# Nanobody variants against an addiction module antidote protein

Target, an addiction module antidote protein from Nitrobacteraceae: MTKIKQHDAAEYLDSPETIAAYITKALESGDPSLIAMAIGVAARAKGIGEVAEKVGLSRENLYLSLGGEAKPEFSTILKVLQAVEIGLIARPAQNQAASKGEADGLVETVDLLRPHIDSR

Starting nanobody (VHH), numbered sequentially along the chain: QVQLQESGGGLVQAGGSLRLSCAAAGRTPTFPARGWFRQAPGKEREFVGTMEGVMDSTYYADSVKGRFIISRDNAKNTVYLQMNSLKPEDTAVYYCAALNLMYPRGGIFKYWGQGTQVTVSS

Predicted starting complex, target first:
Amino acid sequence: MTKIKQHDAAEYLDSPETIAAYITKALESGDPSLIAMAIGVAARAKGIGEVAEKVGLSRENLYLSLGGEAKPEFSTILKVLQAVEIGLIARPAQNQAASKGEADGLVETVDLLRPHIDSR
Amino acid sequence: QVQLQESGGGLVQAGGSLRLSCAAAGRTPTFPARGWFRQAPGKEREFVGTMEGVMDSTYYADSVKGRFIISRDNAKNTVYLQMNSLKPEDTAVYYCAALNLMYPRGGIFKYWGQGTQVTVSS
Repeated sequence: MTKIKQHDAAEYLDSPETIAAYITKALESGDPSLIAMAIGVAARAKGIGEVAEKVGLSRENLYLSLGGEAKPEFSTILKVLQAVEIGLIARPAQNQAASKGEADGLVETVDLLRPHIDSR
Repeated sequence: QVQLQESGGGLVQAGGSLRLSCAAAGRTPTFPARGWFRQAPGKEREFVGTMEGVMDSTYYADSVKGRFIISRDNAKNTVYLQMNSLKPEDTAVYYCAALNLMYPRGGIFKYWGQGTQVTVSS
């Protein structure tokens, strides 16, 4: 079998938890276009028609907004995230050794919210 | 306009190593996957390997598994193919390709580079 199914991440985004992990990884890149594309992959995994309806865009316009060449409004991004059942939580940026960010026990609350993410 | 530019090809003796680069011009991050294909003279284009752009998951053809490694430098928007333990049968033009979400019916890899020649002498 020569099909390349493993490279289509949308096939593996079958739960809010896997979608959250995917988008979190994209956010760590700091690349706005990659982030938009990752959100687009999540929308495809959820169902592009369902997401487009919830966001109030045609399927075509949703593809264009998240295709990486457009600069979608942040309100559009928030609506898509809601449609794929993803909430946003802010935490301090962490681009150094993880031990510094957890010294004061502040990290314990975040661990309860994201049990499958160990990088806190 | 997405432009992919391969580089790093050349002549190498069997058993040697070579590293190919695939840079995306214009910094267009519209594709979640970038992959490598190759075509030897008189043969059909053959899948070599791919890397998903967010999770960095990789998948390789059996013929290169364990010898070729795909990696990425996000700062340069560049994907690499490290080719080790090269064999004469690896001689081919190597192409970089990318998947674009805007064209879901256009197949897995929509955009292609022009190719770079790799020649492995015995």

All structures and effects on binding below were computed rather than measured, reflecting how a structure prediction model judged each interface.

1. P104L. Binder Pro104, in CDR3, had no consistent contact with the target. The edit was predicted to be deleterious, and the starting design remained the incumbent. The variant could not be placed reliably on the target; leucine may have been too bulky for this part of the loop.

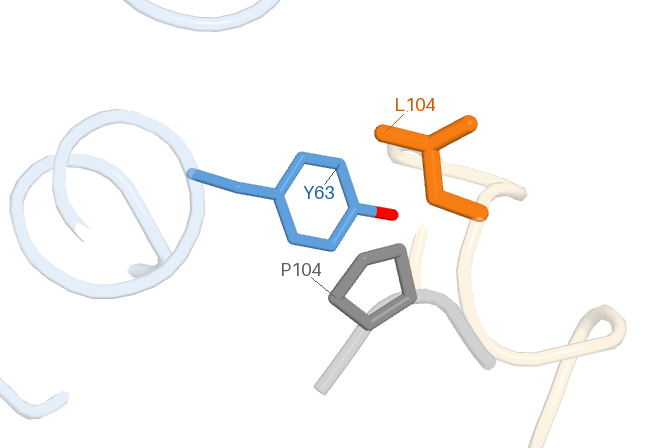
P104L near target Tyr63, with the old side chain in gray, the new one in orange and the target in blue. Throughout, dashed lines are the polar contacts of just the one model drawn; the text goes by what most predictions agree on, which may be fewer bonds.

2. A33Y. Binder Ala33, in CDR1, made no lasting target contact. The predicted effect was neutral, and the edit was not kept. The tyrosine only grazed target His7 and Ala9 in a shifted pose, where binder Thr30 hydrogen-bonded to target Asp31. The ring apparently found little to hold in this arrangement.

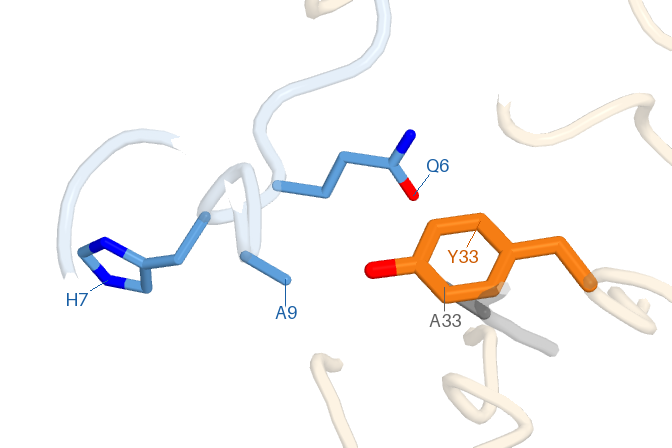
A33Y with target Gln6, His7 and Ala9.

3. P32Y. Binder Pro32, in CDR1, rested against target Val41. This variant was more likely to bind, by the model, and became the incumbent. The pose shifted, and the tyrosine lay against target Met37 while hydrogen-bonding to Asp8 and the Ala9 backbone. A ring tipped with a hydroxyl probably suited this boundary between nonpolar and polar surface.

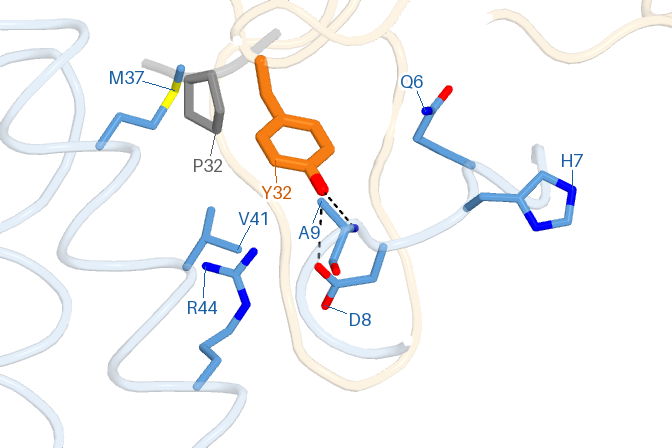
P32Y with target Asp8, Ala9, Met37 and Val41.

4. G53A/N100D/Y103E. Binder Gly53 in CDR2 brushed target Leu34; in CDR3, Asn100 grazed target Glu69 and Tyr103 leaned on target Tyr63. No change in affinity was expected, so the incumbent stayed. Ala53 lightly met target Leu34 and Met37, while neither acidic residue held a contact. In the shifted pose, binder Val54 reached target Ala38 and binder Leu101 reached target Met37 and Gly40, perhaps offsetting the lost aromatic contact.

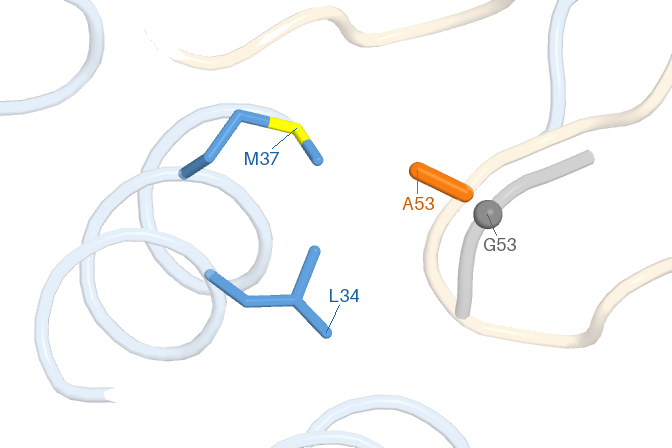
G53A with target Leu34 and Met37.

5. F109Y. Binder Phe109, in CDR3, sat against target Ile4. The edit was predicted to be neutral and was set aside. The pose moved, the tyrosine met target Gln6 instead, and binder Trp112 lost target Thr2. This looked like an exchange of contacts along the target's N-terminus without net benefit.

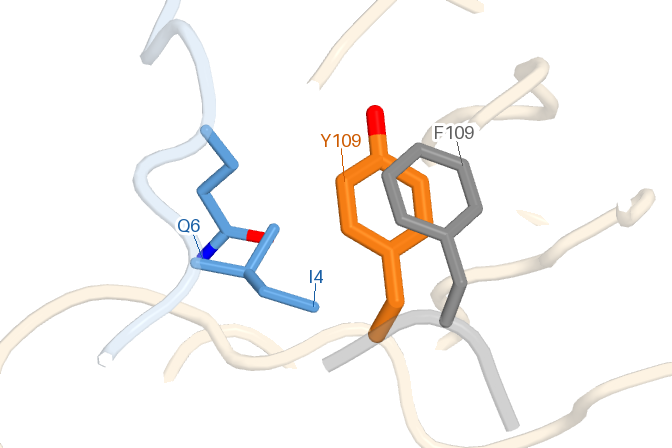
F109Y with target Ile4 and Gln6.

6. E52D. Binder Glu52, in CDR2, lay against target Ala9 and Tyr22 and hydrogen-bonded to the latter. The result was a large predicted loss, and glutamate stayed. No dependable binding arrangement emerged. Aspartate keeps the charge but is one methylene shorter, which suggested that reach mattered here.

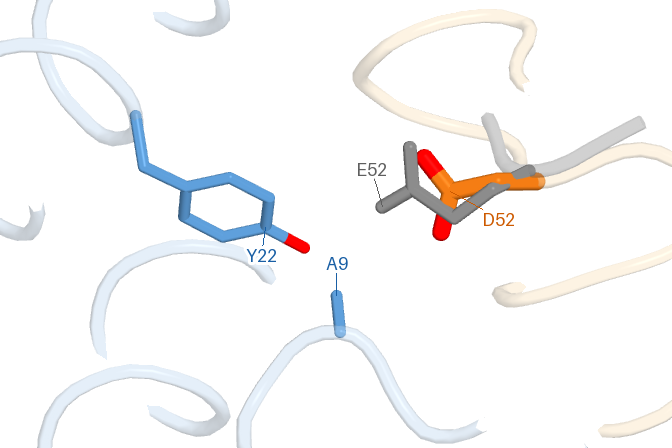
E52D with target Ala9 and Tyr22.

7. T30P/A33L/V54I. In CDR1, binder Thr30 contacted target Ser33, Leu34 and Met37, and binder Ala33 brushed target Gln6. In CDR2, Val54 nestled among target Tyr22, Lys25, Ala26 and Leu34. Together the edits were expected to reduce affinity and were dropped. The predicted complex was too uncertain to read, and no single edit could be blamed.

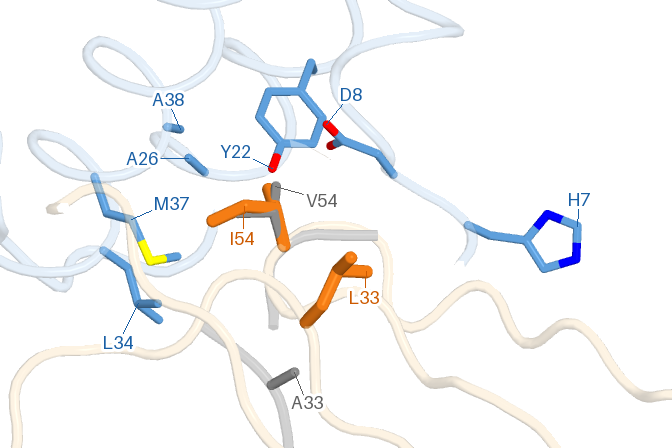
V54I and A33L with target His7, Asp8, Tyr22, Ala26 and Leu34.

8. Y32W. Binder Tyr32 hydrogen-bonded to target Asp8 and the Ala9 backbone and lay against target Met37. The predicted effect was negative, leaving the incumbent in place. The model could not settle on a placement. Tryptophan is aromatic but larger and lacks the hydroxyl, so it probably could not reproduce the bonding geometry.

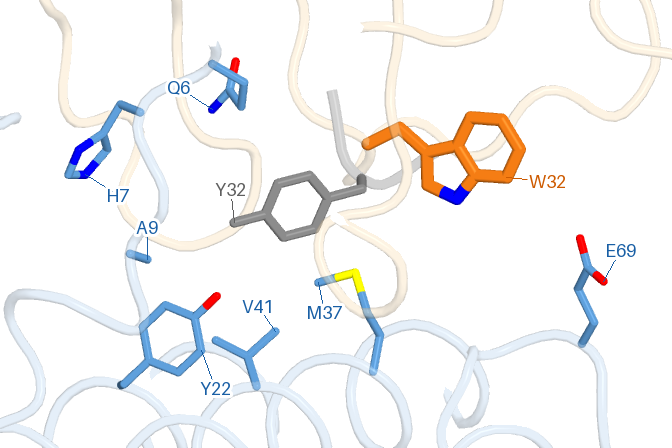
Y32W with target His7, Ala9, Met37 and Val41.

9. Y32K. The same binder tyrosine linked the target's Asp8 and Ala9 to the helix bearing Met37. With lysine, the design was far less likely to bind, by the model, and Tyr32 was retained. No trustworthy pose resulted. Although lysine could in principle pair with target Asp8, a flexible charged chain was apparently a poor substitute for the ring and hydroxyl.

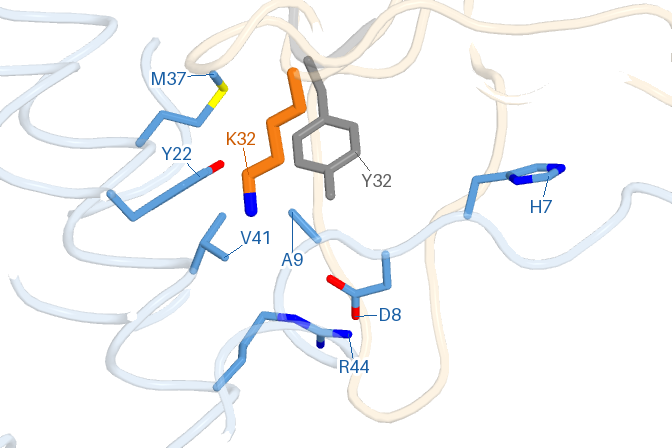
Y32K with target Asp8, Ala9, Met37 and Arg44.

10. F31M/V54Q/N100Y. Binder Phe31 in CDR1 and Asn100 in CDR3 lightly touched target Met37 and Glu69, respectively, while binder Val54 sat among target Tyr22, Lys25, Ala26 and Leu34. The set was predicted to be strongly deleterious and was discarded. Its placement was unresolved. A polar glutamine in a mostly nonpolar patch was a plausible cause, though that edit was not isolated.

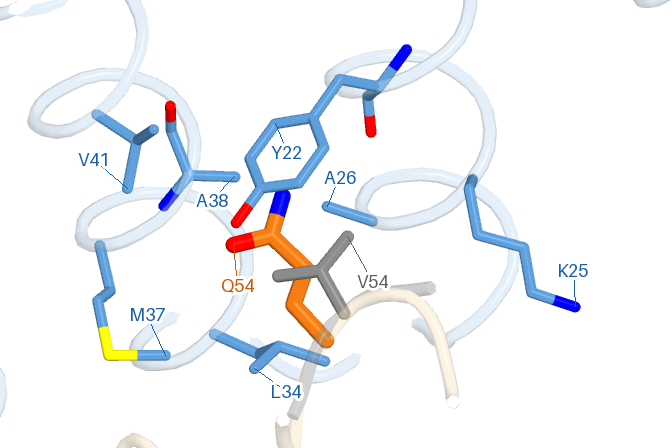
V54Q, with the variant laid onto the earlier design's pose, among target Tyr22, Lys25, Ala26 and Leu34.

11. A33Y. Binder Ala33, now next to Tyr32, made only glancing contact with target Gln6. The edit gave a predicted gain and joined the incumbent. Tyr33 lay against target Gln6 and hydrogen-bonded to the His7 backbone. Binder Leu101 gained target Met37 and binder Pro104 gained target Arg44, although binder Tyr32 lost its bond to target Ala9. Since the same edit was neutral in variant 2, Tyr32 had probably established a pose that a second tyrosine could use.

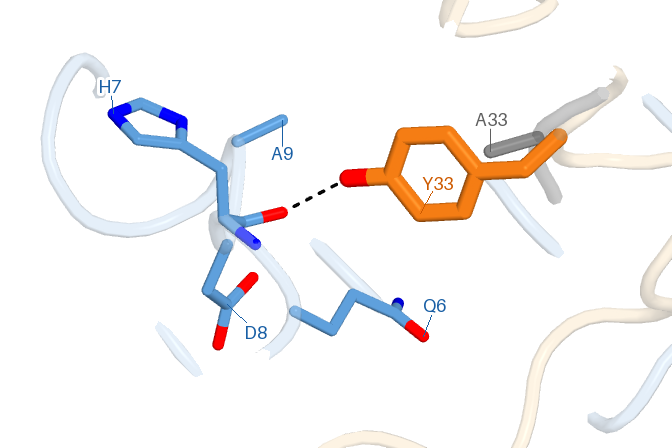
A33Y with target Gln6, His7, Asp8 and Ala9.

12. P29G/R105E/I108E. Binder Pro29 in CDR1 and Arg105 in CDR3 had no stable target contacts; Ile108, also in CDR3, rested on target Met1. The combination was expected to enhance affinity and was carried forward. Gly29 and Glu105 still held no contact, and Glu108 skimmed target Thr2 and Lys3. Binder Tyr32 regained its bond to the target Ala9 backbone, while binder Tyr33 lost target Gln6 and framework Phe37 lost target Ile4. These mixed changes did not clearly explain the result or single out an edit.

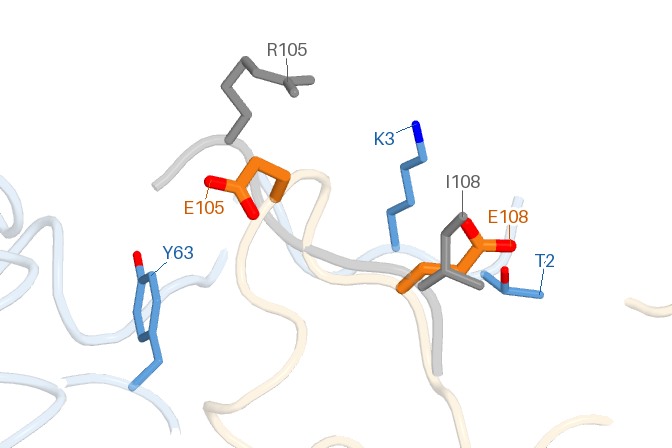
I108E and R105E, with the old binder laid onto the new pose, near target Thr2, Lys3 and Tyr63.

13. Y33L. Binder Tyr33 now leaned on target Ile4 and hydrogen-bonded to the backbone of His7 and Ala9. The predicted effect was strongly negative, so tyrosine stayed. The variant had no convincing position on the target. Leucine's side chain cannot form hydrogen bonds, and nonpolar bulk alone seemed insufficient beside this loop.

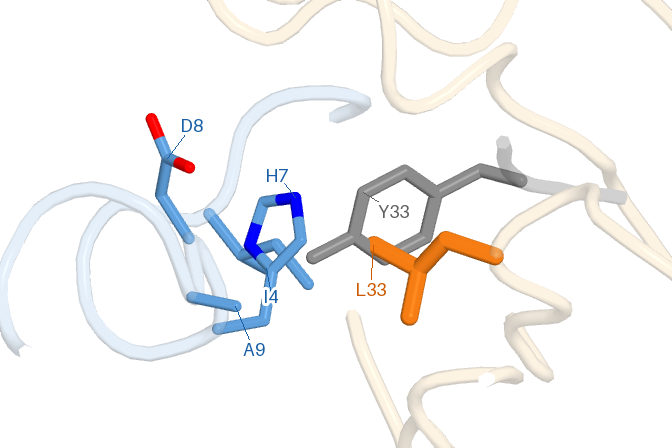
Y33L with target Ile4, His7, Asp8 and Ala9.

14. Y33K. Binder Tyr33 again started against target Ile4, bonded to the His7 and Ala9 backbone. Lysine was predicted to be deleterious and was not adopted. It hydrogen-bonded to target Gln6 and the His7 backbone; the binder's Leu101 backbone bonded to target Arg44, and binder Met102 met target Tyr63. However, binder Tyr32 lost bonds to target Arg44 and the Ala10 backbone, and binder Glu52 lost target Ala9. Lysine seemed to replace some of the tyrosine's bonding while unsettling its neighbours.

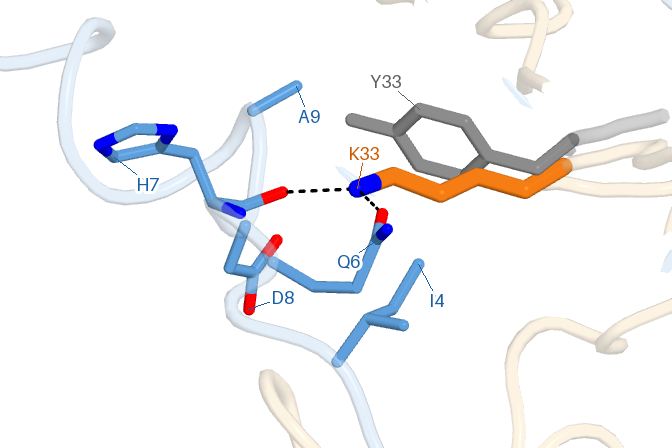
Y33K with target Ile4, Gln6, His7 and Ala9.

15. V54P. Binder Val54 was surrounded by target Tyr22, Lys25, Ala26, Leu34 and Ala38. The edit was expected to reduce affinity sharply, and valine was kept. Proline retained all but Ala38, yet the pose shifted. Binder Tyr32 traded its bonds to target Asp8 and Ala9 for one to target Tyr22. Binder Thr30 left target Ser33 and bonded through its backbone to target Asp31, and binder Asn100 met target Met37. Proline's constrained backbone may have reshaped CDR2 and displaced the CDR1 anchor.

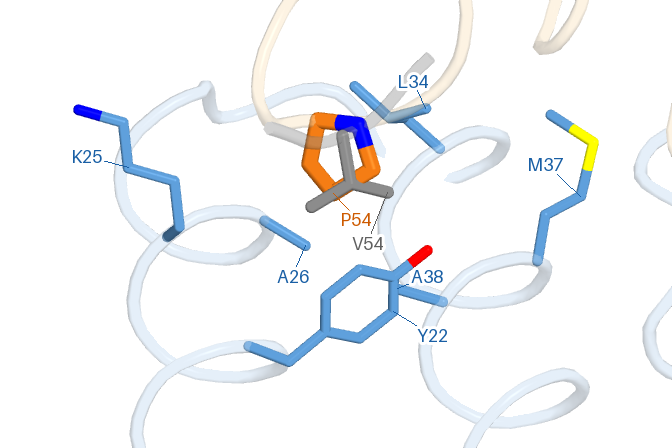
V54P with target Tyr22, Lys25, Ala26, Leu34 and Ala38.

16. T30P/G53A. Binder Thr30 lay against target Ser33 and Leu34, and binder Gly53 just reached that leucine. Predicted to be beneficial, the pair entered the incumbent. Both new residues kept those contacts and added target Met37, Ala53 only lightly. Binder Arg27 bonded to the target Gly67 backbone, and binder Met102 met target Glu60 and Tyr63. Small nonpolar side chains may have fitted this helix face better, but neither edit was tested alone. Their earlier appearances, in variants 4 and 7, involved other partners and another incumbent.

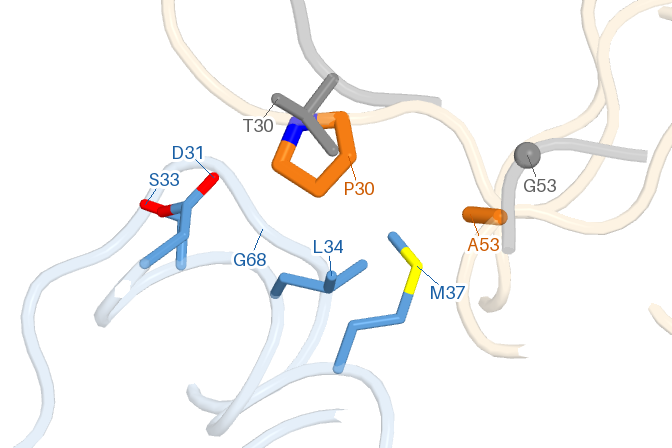
T30P and G53A with target Ser33, Leu34 and Met37.

17. P104A. Binder Pro104 had no persistent target contact in the incumbent. The predicted effect was positive, and the edit was kept. Ala104 and binder Leu101 both settled against target Arg44, while binder Met102 lost target Glu60. Given the predicted loss with leucine in variant 1, removing proline probably let CDR3 adjust usefully only when the replacement was small.

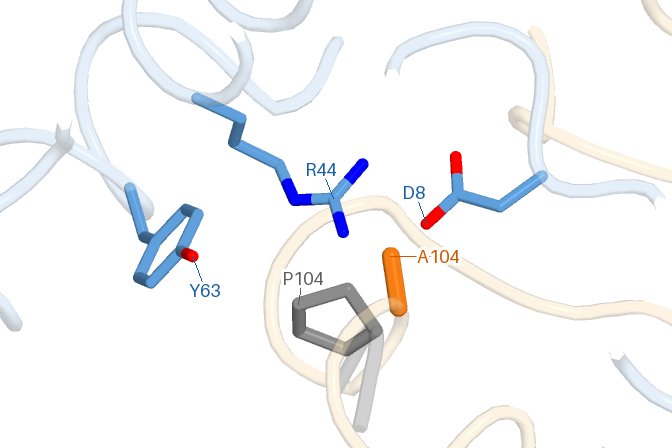
P104A with target Asp8, Arg44 and Tyr63.

18. M55L/M102R. Binder Met55 in CDR2 contacted target Tyr22 and Lys25, and Met102 in CDR3 contacted target Tyr63 and Leu64. The variant was about as likely to bind, by the model, and the incumbent stood. Leu55 preserved its position's contacts. Arg102 kept target Tyr63 and formed a salt bridge with Glu60 but lost Leu64, possibly an even trade.

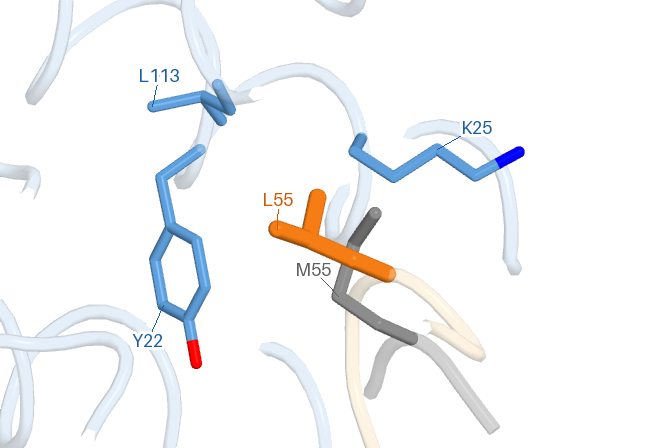
M55L with target Tyr22, Lys25 and Leu113.

The best design was variant 17, carrying P29G/T30P/P32Y/A33Y/G53A/P104A/R105E/I108E. It showed a large predicted gain over the start, and its interface was modelled with confidence.

Final sequence: QVQLQESGGGLVQAGGSLRLSCAAAGRTGPFYYRGWFRQAPGKEREFVGTMEAVMDSTYYADSVKGRFIISRDNAKNTVYLQMNSLKPEDTAVYYCAALNLMYAEGGEFKYWGQGTQVTVSS

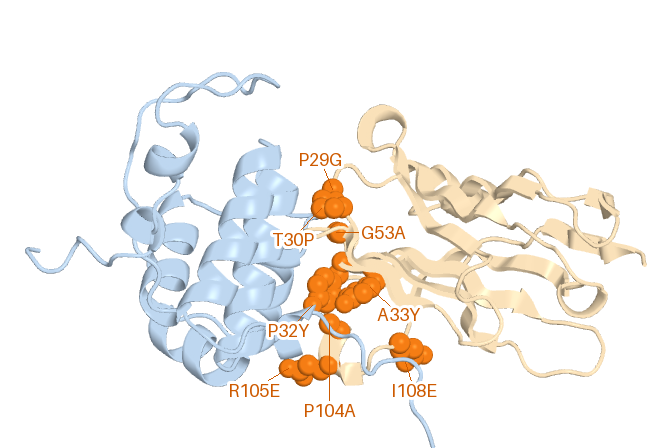
The final complex, with the target in pale blue, the binder in pale orange and side chains that differ from the start as orange spheres.

The predictions favored tyrosines at binder positions 32 and 33, hydrogen-bonding along the target from His7 to Ala10, with Tyr32 also covering target Met37 and Val41. In CDR2 they favored a glutamate at 52, long enough to reach target Tyr22, and a compact nonpolar valine at 54 between target Tyr22 and Leu34. Binder Pro30 and Ala53 were favored as a pair, and a small alanine at 104 suited target Arg44.

Other modelled contacts were never probed singly: binder Leu101 near target Val41 and Arg44, binder Met102 on target Tyr63 and Leu64, binder Arg27 salt-bridged to target Glu69, and framework Phe37 and Phe47 on target Ile4. The predictions argued against replacing either CDR1 tyrosine, shortening binder Glu52, or placing proline at 54 or leucine at 104.